# Reading an antibody interface, swap by swap

The target is a VWFA domain-containing protein from Archaea.

Target sequence: MEGIEKVSIGGKTPLSSALYNLILLARRERLRDRSLRIRAFLITDGKANVPLYGDIKDEIIRLGREIRRSNIELTIYDTRTSEIDPGISYIPLLSEAAGAKVYKV

Starting antibody, each chain numbered straight through from its own first residue: VH: EVQLQQPGPVLVKPGASVRMSCKASGYSDNMYIINWVKQSHGKSLEWIGIIDRLIRLRKYNQKFKGKATLTVDTSSSTAYMELNSLTSEDSAVYYCTRDRRISAIYYGMAYWGQGTSVTVSS VL: DVVLTQTPLSLPVNIGDQASISCKSTKSLQYTNDNNALDWYLQKPGQSPQLLIYLASNRYSGVPDRFSGSGSGTDFTLKISRVEAEDLGVYYCFQSRYDYTFGSGTKLEIK

Structure prediction before any mutation:
């Protein structure tokens, strides 16, 4: 028998840190139940305020690839509200790396 | 609380290799995002590289590519650095350090080992 | 590589003086959200470095409020409002936006 666990990620947490913690949580939970299927729901505008190790683009790709490799089903809810927002969104890059579905809210 | 334990001073001959350890105590996840730093006597700090086995990260300062090799054994909570082809210019104190940026709050390199002094002498 | 130039290299002071240390970067350390990837460390004699300031202006836990960091882009400053004996040692700035580099160091010492 397999289990399913849902994990919500959002709020003011920096994007890279949130993704890293998701991978870490998945590893911990699968030590307890190796067959666990994990669905993660990320609410974000895709901006990366502070990277983990200095190269934000590289780390988003790396984190996304680790999410995919870990068989984490990621869904992204894009909260960007305006085209006049000057910040760069990393949602497209993350979505491609992780194989995540993206929905606008 | 995280403590990073490093071995005491070592004396080695030119041309040899040395492998030094950095063992974490406290939380079981303390061996992720480990940096290594060199300090020659009376000189500034130099970043050697970063390793994190959880996300398959291994990057080196260009100056240390081919000189240093970083590894981690998560089962023993121990990180390692190997230096090869030692010369007198490799004589230094070598620190391992851990970043708190895994949490929602970034703190830079908040945890430092005591350092391992390496002396390369004939 | 990003070079961090600190001035002065040696800063003699009396206890109670204000001290000011400059760090200048060859590239901007500022992200699009106004955070700057510049930290300050203190290395007291015989000790490992210790984190004082992260992201240019935030004091790490337990760091006295006489320490303050400021600046953005390429120019950063660490100030100590009233130097105490425990503040003596070498101060390093550190950037994490690119491949990590440290500044040259500033030795804070008694006149």
């Amino acid at each position: 028998m397999e289990g399913i666990e849902k994990v919500s990620i959002g709020g003011k947490t920096p994007l890279s840190s949130a993704l890293y913690n998701l991978i870490l949580l998945a590893r911990r939970e699968r030590l307890r139940d190796r067959s666990l299927r994990i669905r993660a729901f990320l609410i974000t505008d895709g901006k990366a305020n502070v990277p983990l190790y200095g190269d934000i683009k590289d780390e988003i790709i790396r984190l996304g690839r680790e999410i995919r490799r870990s068989n984490i089903e990621l869904t992204i809810y894009d909260t960007r509200t305006s085209e006049i927002d000057p910040g760069i969104s990393y949602i497209p890059l993350l979505s491609e790396a992780a194989g995540a579905k993206v929905y606008k809210v | 609380e995280v403590q990073l334990q490093q071995p005491g001073p070592v004396l080695v001959k030119p041309g040899a290799s040395v492998r030094m350890s950095c063992k974490a105590s406290g939380y079981s996840d303390n061996m992720y995002i480990i940096n290594w730093v060199k300090q020659s006597h009376g000189k500034s700090l130099e970043w050697i590289g970063i390793i994190d086995r959880l996300i398959r990260l291994r990057k080196y300062n260009q100056k240390f590519k081919g000189k240093a090799t970083l590894t981690v054994d998560t089962s023993s909570s121990t990180a390692y650095m190997e230096l090869n082809s030692l010369t007198s210019e490799d004589s230094a104190v070598y620190y391992c350090t851990r970043d708190r940026r895994i949490s929602a709050i970034y703190y830079g390199m908040a945890y430092w080992g005591q350092g391992t002094s390496v002396t390369v002498s004939s | 590589d990003v070079v961090l130039t600190q001035t002065p290299l040696s800063l003699p002071v009396n206890i109670g003086d204000q001290a000011s240390i400059s760090c200048k970067s060859t590239k901007s350390l500022q992200y699009t959200n106004d955070n700057n990837a510049l930290d300050w460390y203190l290395q007291k004699p015989g000790q490992s470095p210790q984190l004082l300031i992260y992201l240019a202006s935030n004091r790490y836990s337990g760091v006295p409020d006489r320490f303050s960091g400021s600046g953005s882009g390429t120019d950063f400053t660490l100030k100590i409002s009233r130097v105490e004996a425990e503040d003596l040692g070498v101060y390093y700035c550190f950037q994490s936006r690119y491949d990590y580099t440290f500044g040259s160091g500033t030795k804070l010492e008694i006149k």

The structures and binding effects described here are plausible, but all are computed and none has been measured.

## Heavy CDR-H2, facing the target's R27

Round 1 is a single swap, heavy R53->T. By the model's reckoning, the R53->T variant is a stronger binder than the template. Heavy R53 sits in CDR-H2 with its positive charge close to the target's R27, another positive charge. The threonine makes no lasting contact of its own, so the benefit probably comes from removing that repulsion. Nearby, heavy I50 now rests against target Y53, and heavy D52 adds a hydrogen bond to the same tyrosine. In exchange, heavy I33 and I102 let go of Y20, and heavy Y106 lets go of V50. The threonine is carried forward, and this design becomes the template.

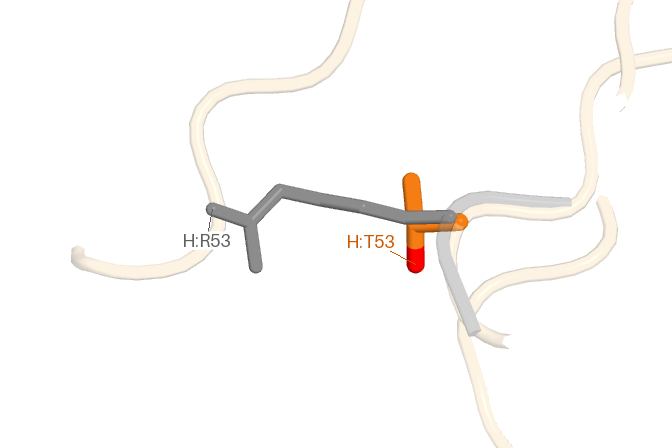
Close-up of heavy R53->T, old side chain in gray and new one in orange (target residues would be blue, but none is close enough to be drawn). In every panel, a dashed line is a polar contact in that particular model; the text counts only contacts that most of the models share.

## Heavy CDR-H3, over the target's Y20 and N21

Round 2 is heavy Y107->W. With this swap, the predicted target binding is preserved, about level with the template. Heavy Y107, late in CDR-H3, has no lasting target contact, whereas the tryptophan lies against Y20 and L24. Heavy I55 also reaches L63, and heavy R101 forms a hydrogen bond to N21. On the other side of the ledger, the backbone of heavy S103 loses its hydrogen bond to N21, and heavy A104 loses its packing against S17 and Y20. Gains and losses may simply cancel. The template stays as it was.

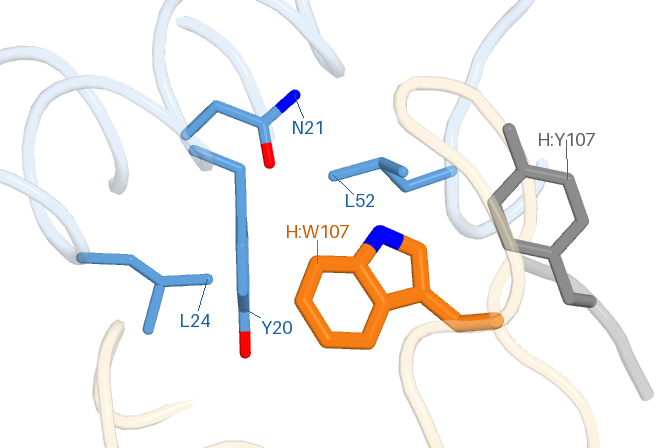
Close-up of heavy Y107->W, with target residues Y20, N21, L24 and L52.

Round 3 is heavy A104->D. The variant's predicted grip on the target is looser than before. Heavy A104 is a small residue tucked against S17 and Y20, and its backbone hydrogen-bonds to N21. The aspartate loses all of this and touches only T13, while the whole pose shifts. The backbone bond from heavy S103 to N21 goes too, as do light Y31's packing on V50 and light T32's hydrogen bond to N49; light N33 picks up N49 in return. A likely reason is that a larger, charged side chain does not suit a spot that alanine fills snugly. The template is kept.

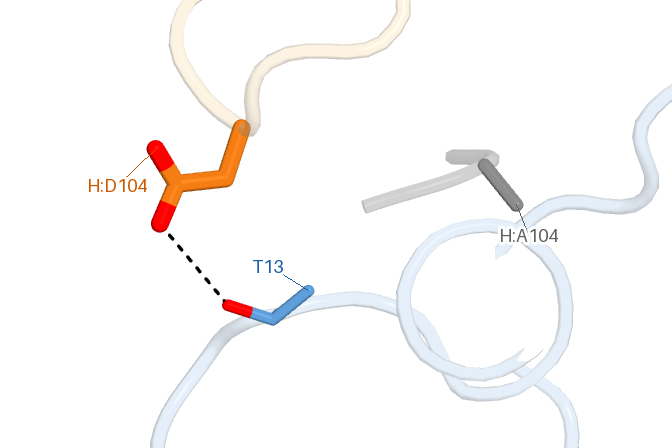
Close-up of heavy A104->D, with target residue T13.

Round 4 is heavy R101->Q. What this swap does to predicted binding, relative to the template, is reduce it. In the template, the side chain of heavy R101 hydrogen-bonds to the backbone of target L52. The glutamine only grazes Y20, perhaps because it is too short to reach L52. Two contacts elsewhere disappear as well: the backbone bond from heavy A104 to N21, and light T32's packing on N49. The arginine stays in the template.

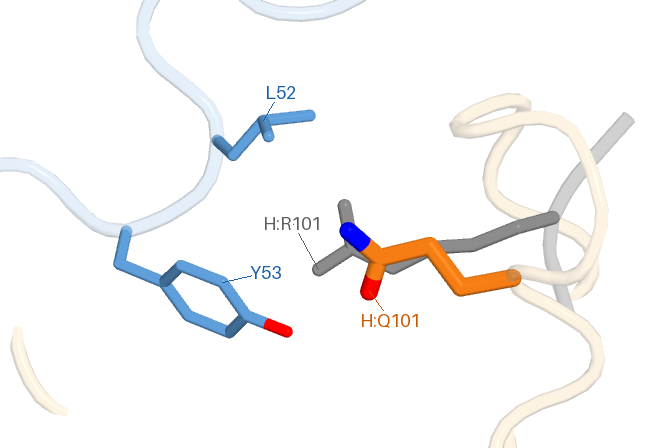
Close-up of heavy R101->Q, with target residues L52 and Y53.

Round 5 is heavy I102->L. Binding to the target drops, per model, and by a large margin. Yet heavy I102 has no lasting target contact in the template, and the leucine does little more than brush N21. Around it, heavy I33 and R101 move onto Y20, while heavy I55 leaves R62 and heavy A104 leaves S17 and Y20. These exchanges look too modest to explain so large a fall, so the cause remains open. The template is unchanged.

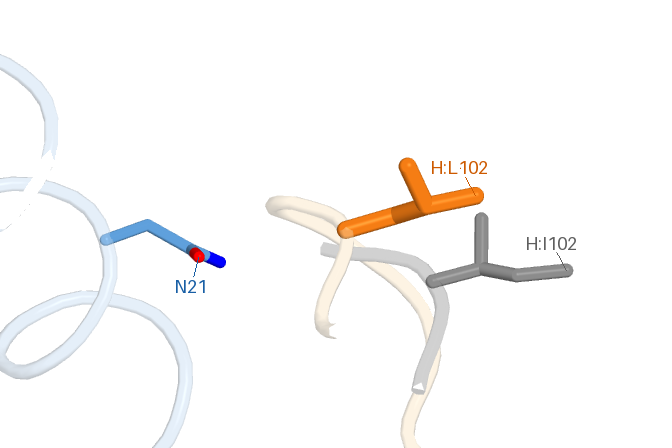
Close-up of heavy I102->L, with target residue N21.

## Heavy CDR-H2 at the target's Y20 and Y53

Round 6 is heavy D52->F. By the model's reckoning, the D52->F variant is a far weaker binder than the template. Heavy D52 lies between two target tyrosines, hydrogen-bonding to both Y20 and Y53 as well as packing on them. The phenylalanine still packs on both and adds L52, but its side chain cannot hydrogen-bond, which is the likeliest cost. The pose also shifts: heavy K59 gives up its hydrogen bond to the backbone of Y53, and heavy S103 gives up its backbone bond to N21. The aspartate stays in the template.

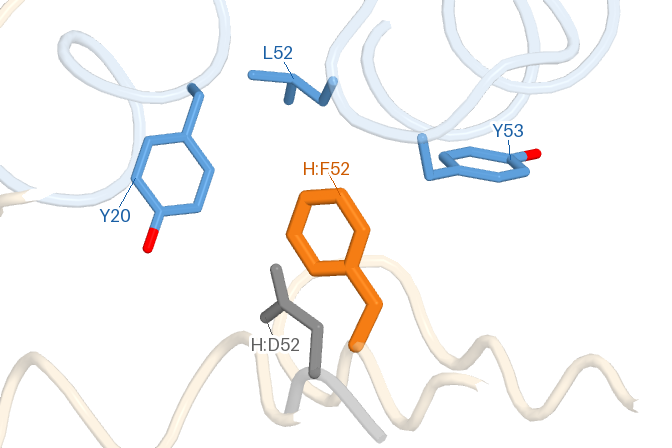
Close-up of heavy D52->F, with target residues Y20, L52 and Y53.

## Light CDR-L1, along the target's N49 to P51 loop

Round 7 is light T32->A. With this swap, the predicted target binding is preserved. Light T32 both hydrogen-bonds to target N49 and rests against it. The alanine loses the hydrogen bond and keeps the packing. Since the prediction hardly moves, that hydrogen bond probably contributes little here. The variant offers no advantage, so the template keeps its threonine.

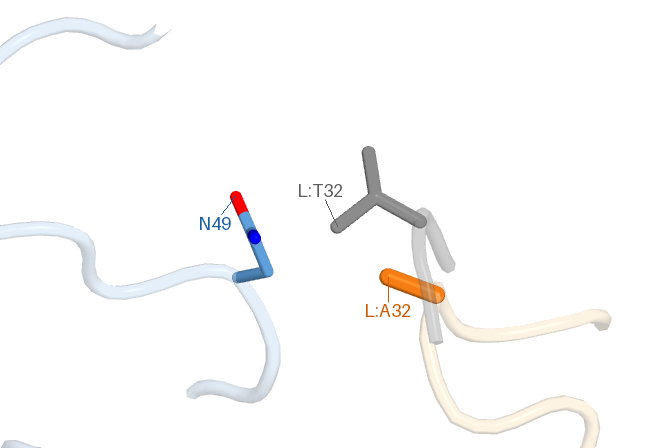
Close-up of light T32->A, with target residue N49.

Round 8 makes two swaps, heavy Y32->E and light Y31->L. The variant's predicted grip on the target is looser than before. Heavy position 32, in CDR-H1, has no lasting target contact before or after. Light Y31 lies against V50 and P51, while the leucine that replaces it merely skims V50. Leucine lacks tyrosine's broad aromatic ring, which may account for the lost packing, though the two swaps were not tested apart. Light T32 gains a hydrogen bond to the backbone of N49, evidently not enough to compensate. The template stands.

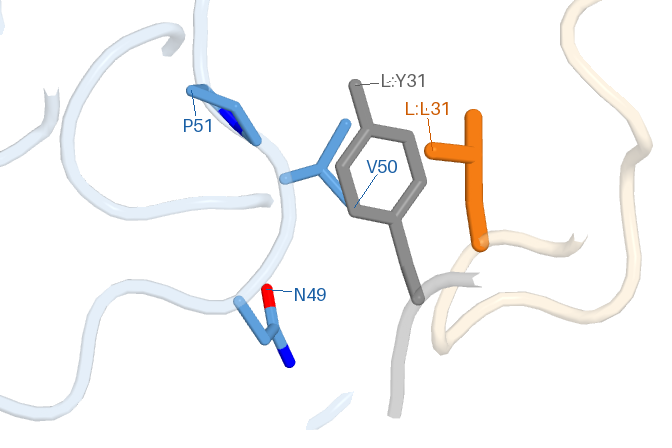
Close-up of light Y31->L, with target residues N49, V50 and P51.

## Heavy CDR-H2, from the target's Y53 to its L24

Round 9 is heavy L57->I. What this swap does to predicted binding, relative to the template, is reduce it. Both side chains pack on the same target residues, Y53 and R62. Next door, heavy I55 trades R62 for L63. Leucine and isoleucine are equally large and equally greasy but branch at different points, so a poorer fit is possible; the contact pattern alone does not settle it. The leucine remains.

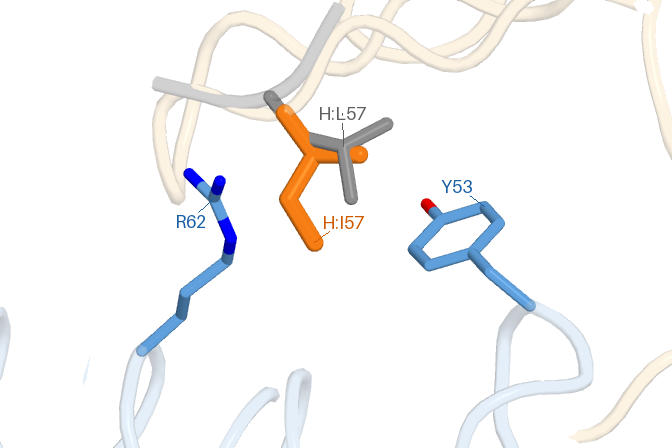
Close-up of heavy L57->I, with target residues Y53 and R62.

Round 10 pairs two heavy swaps, L54->V and Y107->W. Binding to the target rises, per model. Heavy V54 keeps every partner that L54 had: Y20, I23, L24 and R27. Heavy W107 again covers Y20 and L24, heavy I55 reaches L63, and heavy R101 hydrogen-bonds to N21. The losses are heavy D29's salt bridge with R28, heavy S103's backbone bond to N21 and heavy A104's packing on S17. Round 2 found the tryptophan alone to be neutral, so the gain depends on the valine, either by itself or in combination. Perhaps the slightly smaller side chain lets the surface settle better. Both swaps are carried forward in a new template.

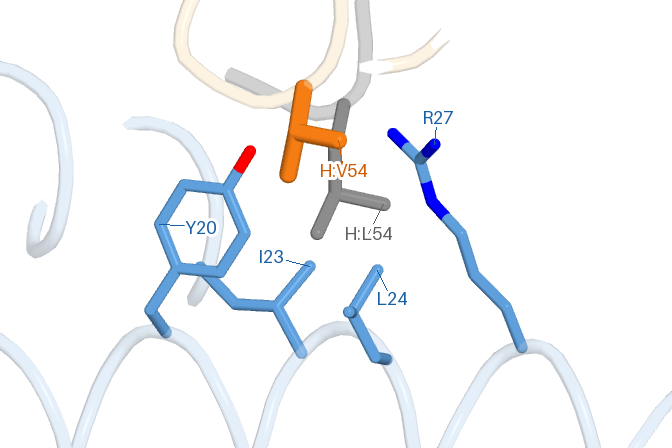
Close-up of heavy L54->V, with target residues Y20, I23, L24 and R27.

Round 11 makes three heavy swaps, Y32->P, V54->I and R101->Q. By the model's reckoning, this variant is a far weaker binder than the template. Heavy Y32 now rests against target L24, and the proline replacing it just grazes Y20. Heavy I54 holds the same four residues as V54. Heavy Q101 keeps the hydrogen bond to N21, though it loses the arginine's packing there along with its like charge near R28. The clearest loss is therefore tyrosine's aromatic surface at position 32, but with three swaps at once the blame cannot be assigned. The template does not change.

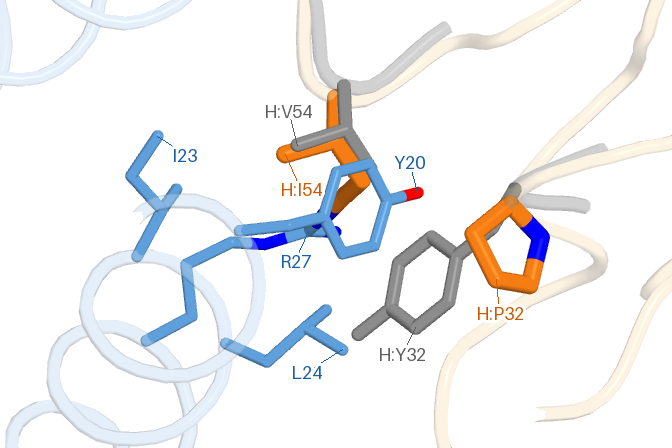
Close-up of heavy V54->I and Y32->P, with target residues Y20, I23, L24 and R27.

## Light-chain tyrosines and the target's V50

Round 12 makes two light-chain swaps, Y31->G and Y100->L. With both in place, the predicted target binding is sharply diminished. Light Y31 packs on V50; glycine, with no side chain, touches nothing. Light Y100 only skims Y53, and the leucine there actually makes firmer contact. The pose shifts, and heavy D52 loses its hydrogen bond and packing on Y53, while heavy R56 loses its backbone bond to R62. The missing ring at light position 31 is a plausible trigger, but the pair was never separated. The template is retained.

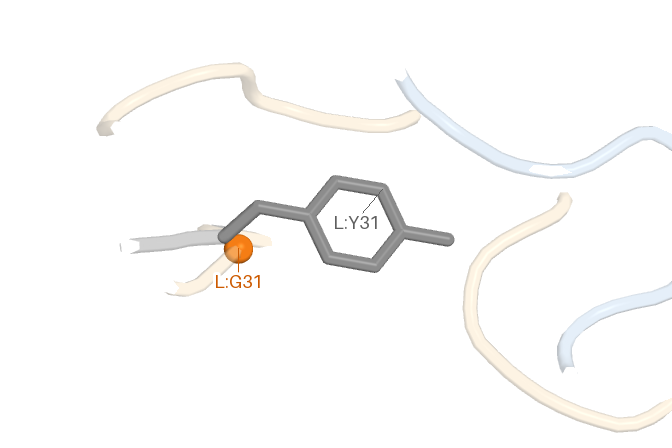
Close-up of light Y31->G, with no target residue close enough to be drawn.

Round 13 combines heavy I33->V, heavy I105->F and light Y31->L. The variant's predicted grip on the target is far looser than before. Heavy V33 makes the same faint contacts with Y20 and Y53 as the isoleucine did. Heavy F105 keeps I105's packing on P14 and adds V50. Light L31, however, only skims V50, where the tyrosine packed firmly. As the pose shifts, heavy L57 loses Y53, heavy A104 loses its backbone bond to N21, and heavy W107 loses L24. The weaker leucine contact may contribute, but nothing here isolates it. The template stays put.

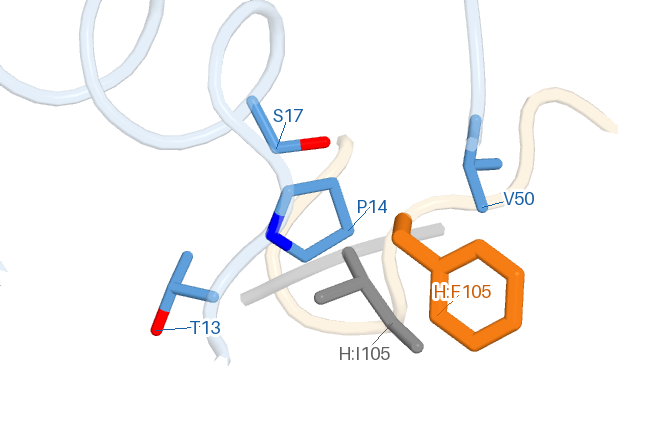
Close-up of heavy I105->F, with target residues T13, P14, S17 and V50.

## Heavy CDR-H2 across its greasy center

Round 14 makes three swaps in CDR-H2: heavy I50->F, V54->H and I55->Y. What they do to predicted binding, relative to the template, is reduce it by a large margin. In the template, I50 rests on Y53, V54 on Y20, I23, L24 and R27, and I55 on Y20, Y53, R62 and L63. For the variant, the model finds no placement it can trust, so there are no new contacts to compare. Three bulkier side chains, one of them the more polar histidine, probably crowd a closely packed surface. The aliphatic trio remains in the template.

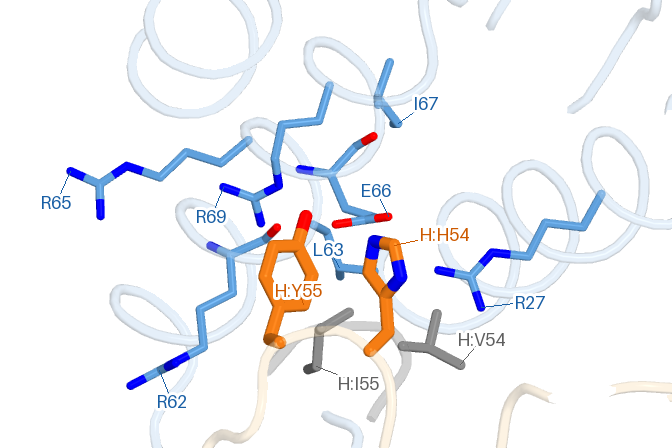
Close-up of heavy I55->Y and V54->H, with target residues R27, R62, L63, R65, E66, I67 and R69.

## Heavy CDR-H1 and CDR-H3, from the target's P14 to its R28

Round 15 makes three heavy swaps, D29->S, R101->Q and I105->W. Binding to the target rises, per model. Position 29 has no lasting target contact with either residue. Heavy Q101 keeps the hydrogen bond to N21 while shedding the positive charge that sat near R28. Heavy W105 keeps I105's packing on P14 and extends to V50. The wider aromatic surface is a reasonable explanation, though the three swaps were not tested separately. All three are carried forward.

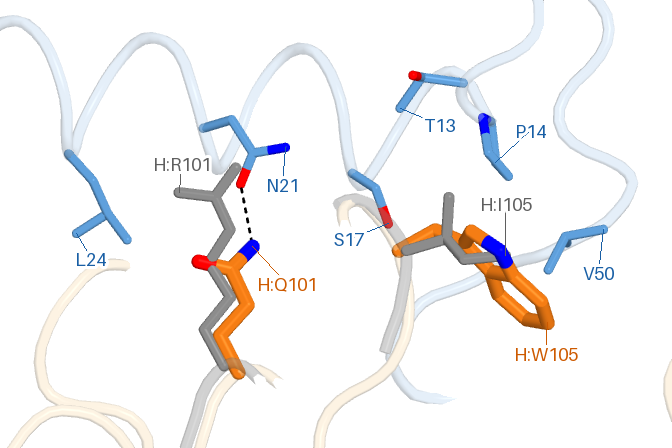
Close-up of heavy I105->W and R101->Q, with target residues T13, P14, S17, N21, L24 and V50.

This last template is the overall best, predicted to bind far better than the starting antibody. It differs by six heavy-chain swaps, D29->S, R53->T, L54->V, R101->Q, I105->W and Y107->W, and its light chain is untouched.

Final design: VH: EVQLQQPGPVLVKPGASVRMSCKASGYSSNMYIINWVKQSHGKSLEWIGIIDTVIRLRKYNQKFKGKATLTVDTSSSTAYMELNSLTSEDSAVYYCTRDRQISAWYWGMAYWGQGTSVTVSS VL: DVVLTQTPLSLPVNIGDQASISCKSTKSLQYTNDNNALDWYLQKPGQSPQLLIYLASNRYSGVPDRFSGSGSGTDFTLKISRVEAEDLGVYYCFQSRYDYTFGSGTKLEIK

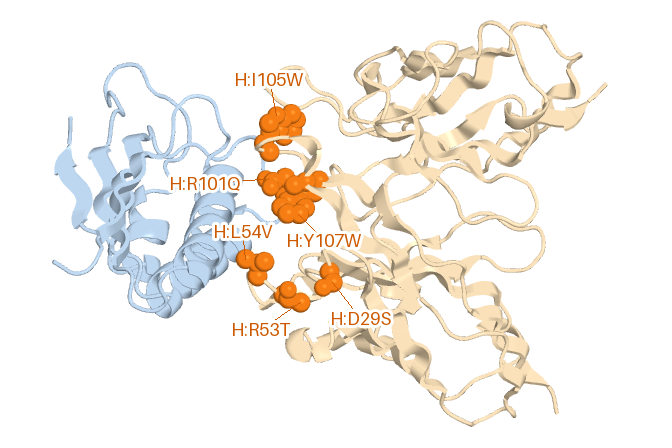
The whole final complex, target in pale blue and binder in pale orange, with the side chains that differ from the start shown as orange spheres.

## What this target wants from a binder

The predictions favor a heavy-chain-led interface centered on CDR-H2. Heavy position 52 needs a side chain that can hydrogen-bond to target Y20 and Y53; aromatic packing alone did not replace it. Around it, positions 50, 54, 55 and 57 favor compact aliphatic residues. Leucine beats isoleucine at 57, valine at 54 belongs to an improving pair, and enlarging 50, 54 and 55 together cost the model its confident pose. Heavy R56, never varied, forms a salt bridge with target E66.

In CDR-H3, position 104 favors a small residue over aspartate, and position 102 favors isoleucine over leucine for reasons the contacts do not show. Tryptophan at 105 and 107 spreads over P14, V50, Y20 and L24, but the one at 107 was neutral alone, and the one at 105 was tested only in company. Position 101 depends on context: arginine served better while it held the backbone of L52, whereas glutamine appears in the best design, where the bond is to N21.

The light chain plays a supporting part. Tyrosine at position 31 covers V50, and every variant lacking it scored worse, though always alongside another swap. Light T32 can lose its hydrogen bond at little predicted cost.

The main thing to avoid is positive charge facing the target's own arginines. Removing it near R27 helped on its own; removing it near R28 came with both a gain and a loss, so that lesson is less certain. It is also wise not to put charge where alanine 104 sits, or to trade heavy D52's hydrogen bonds for grease.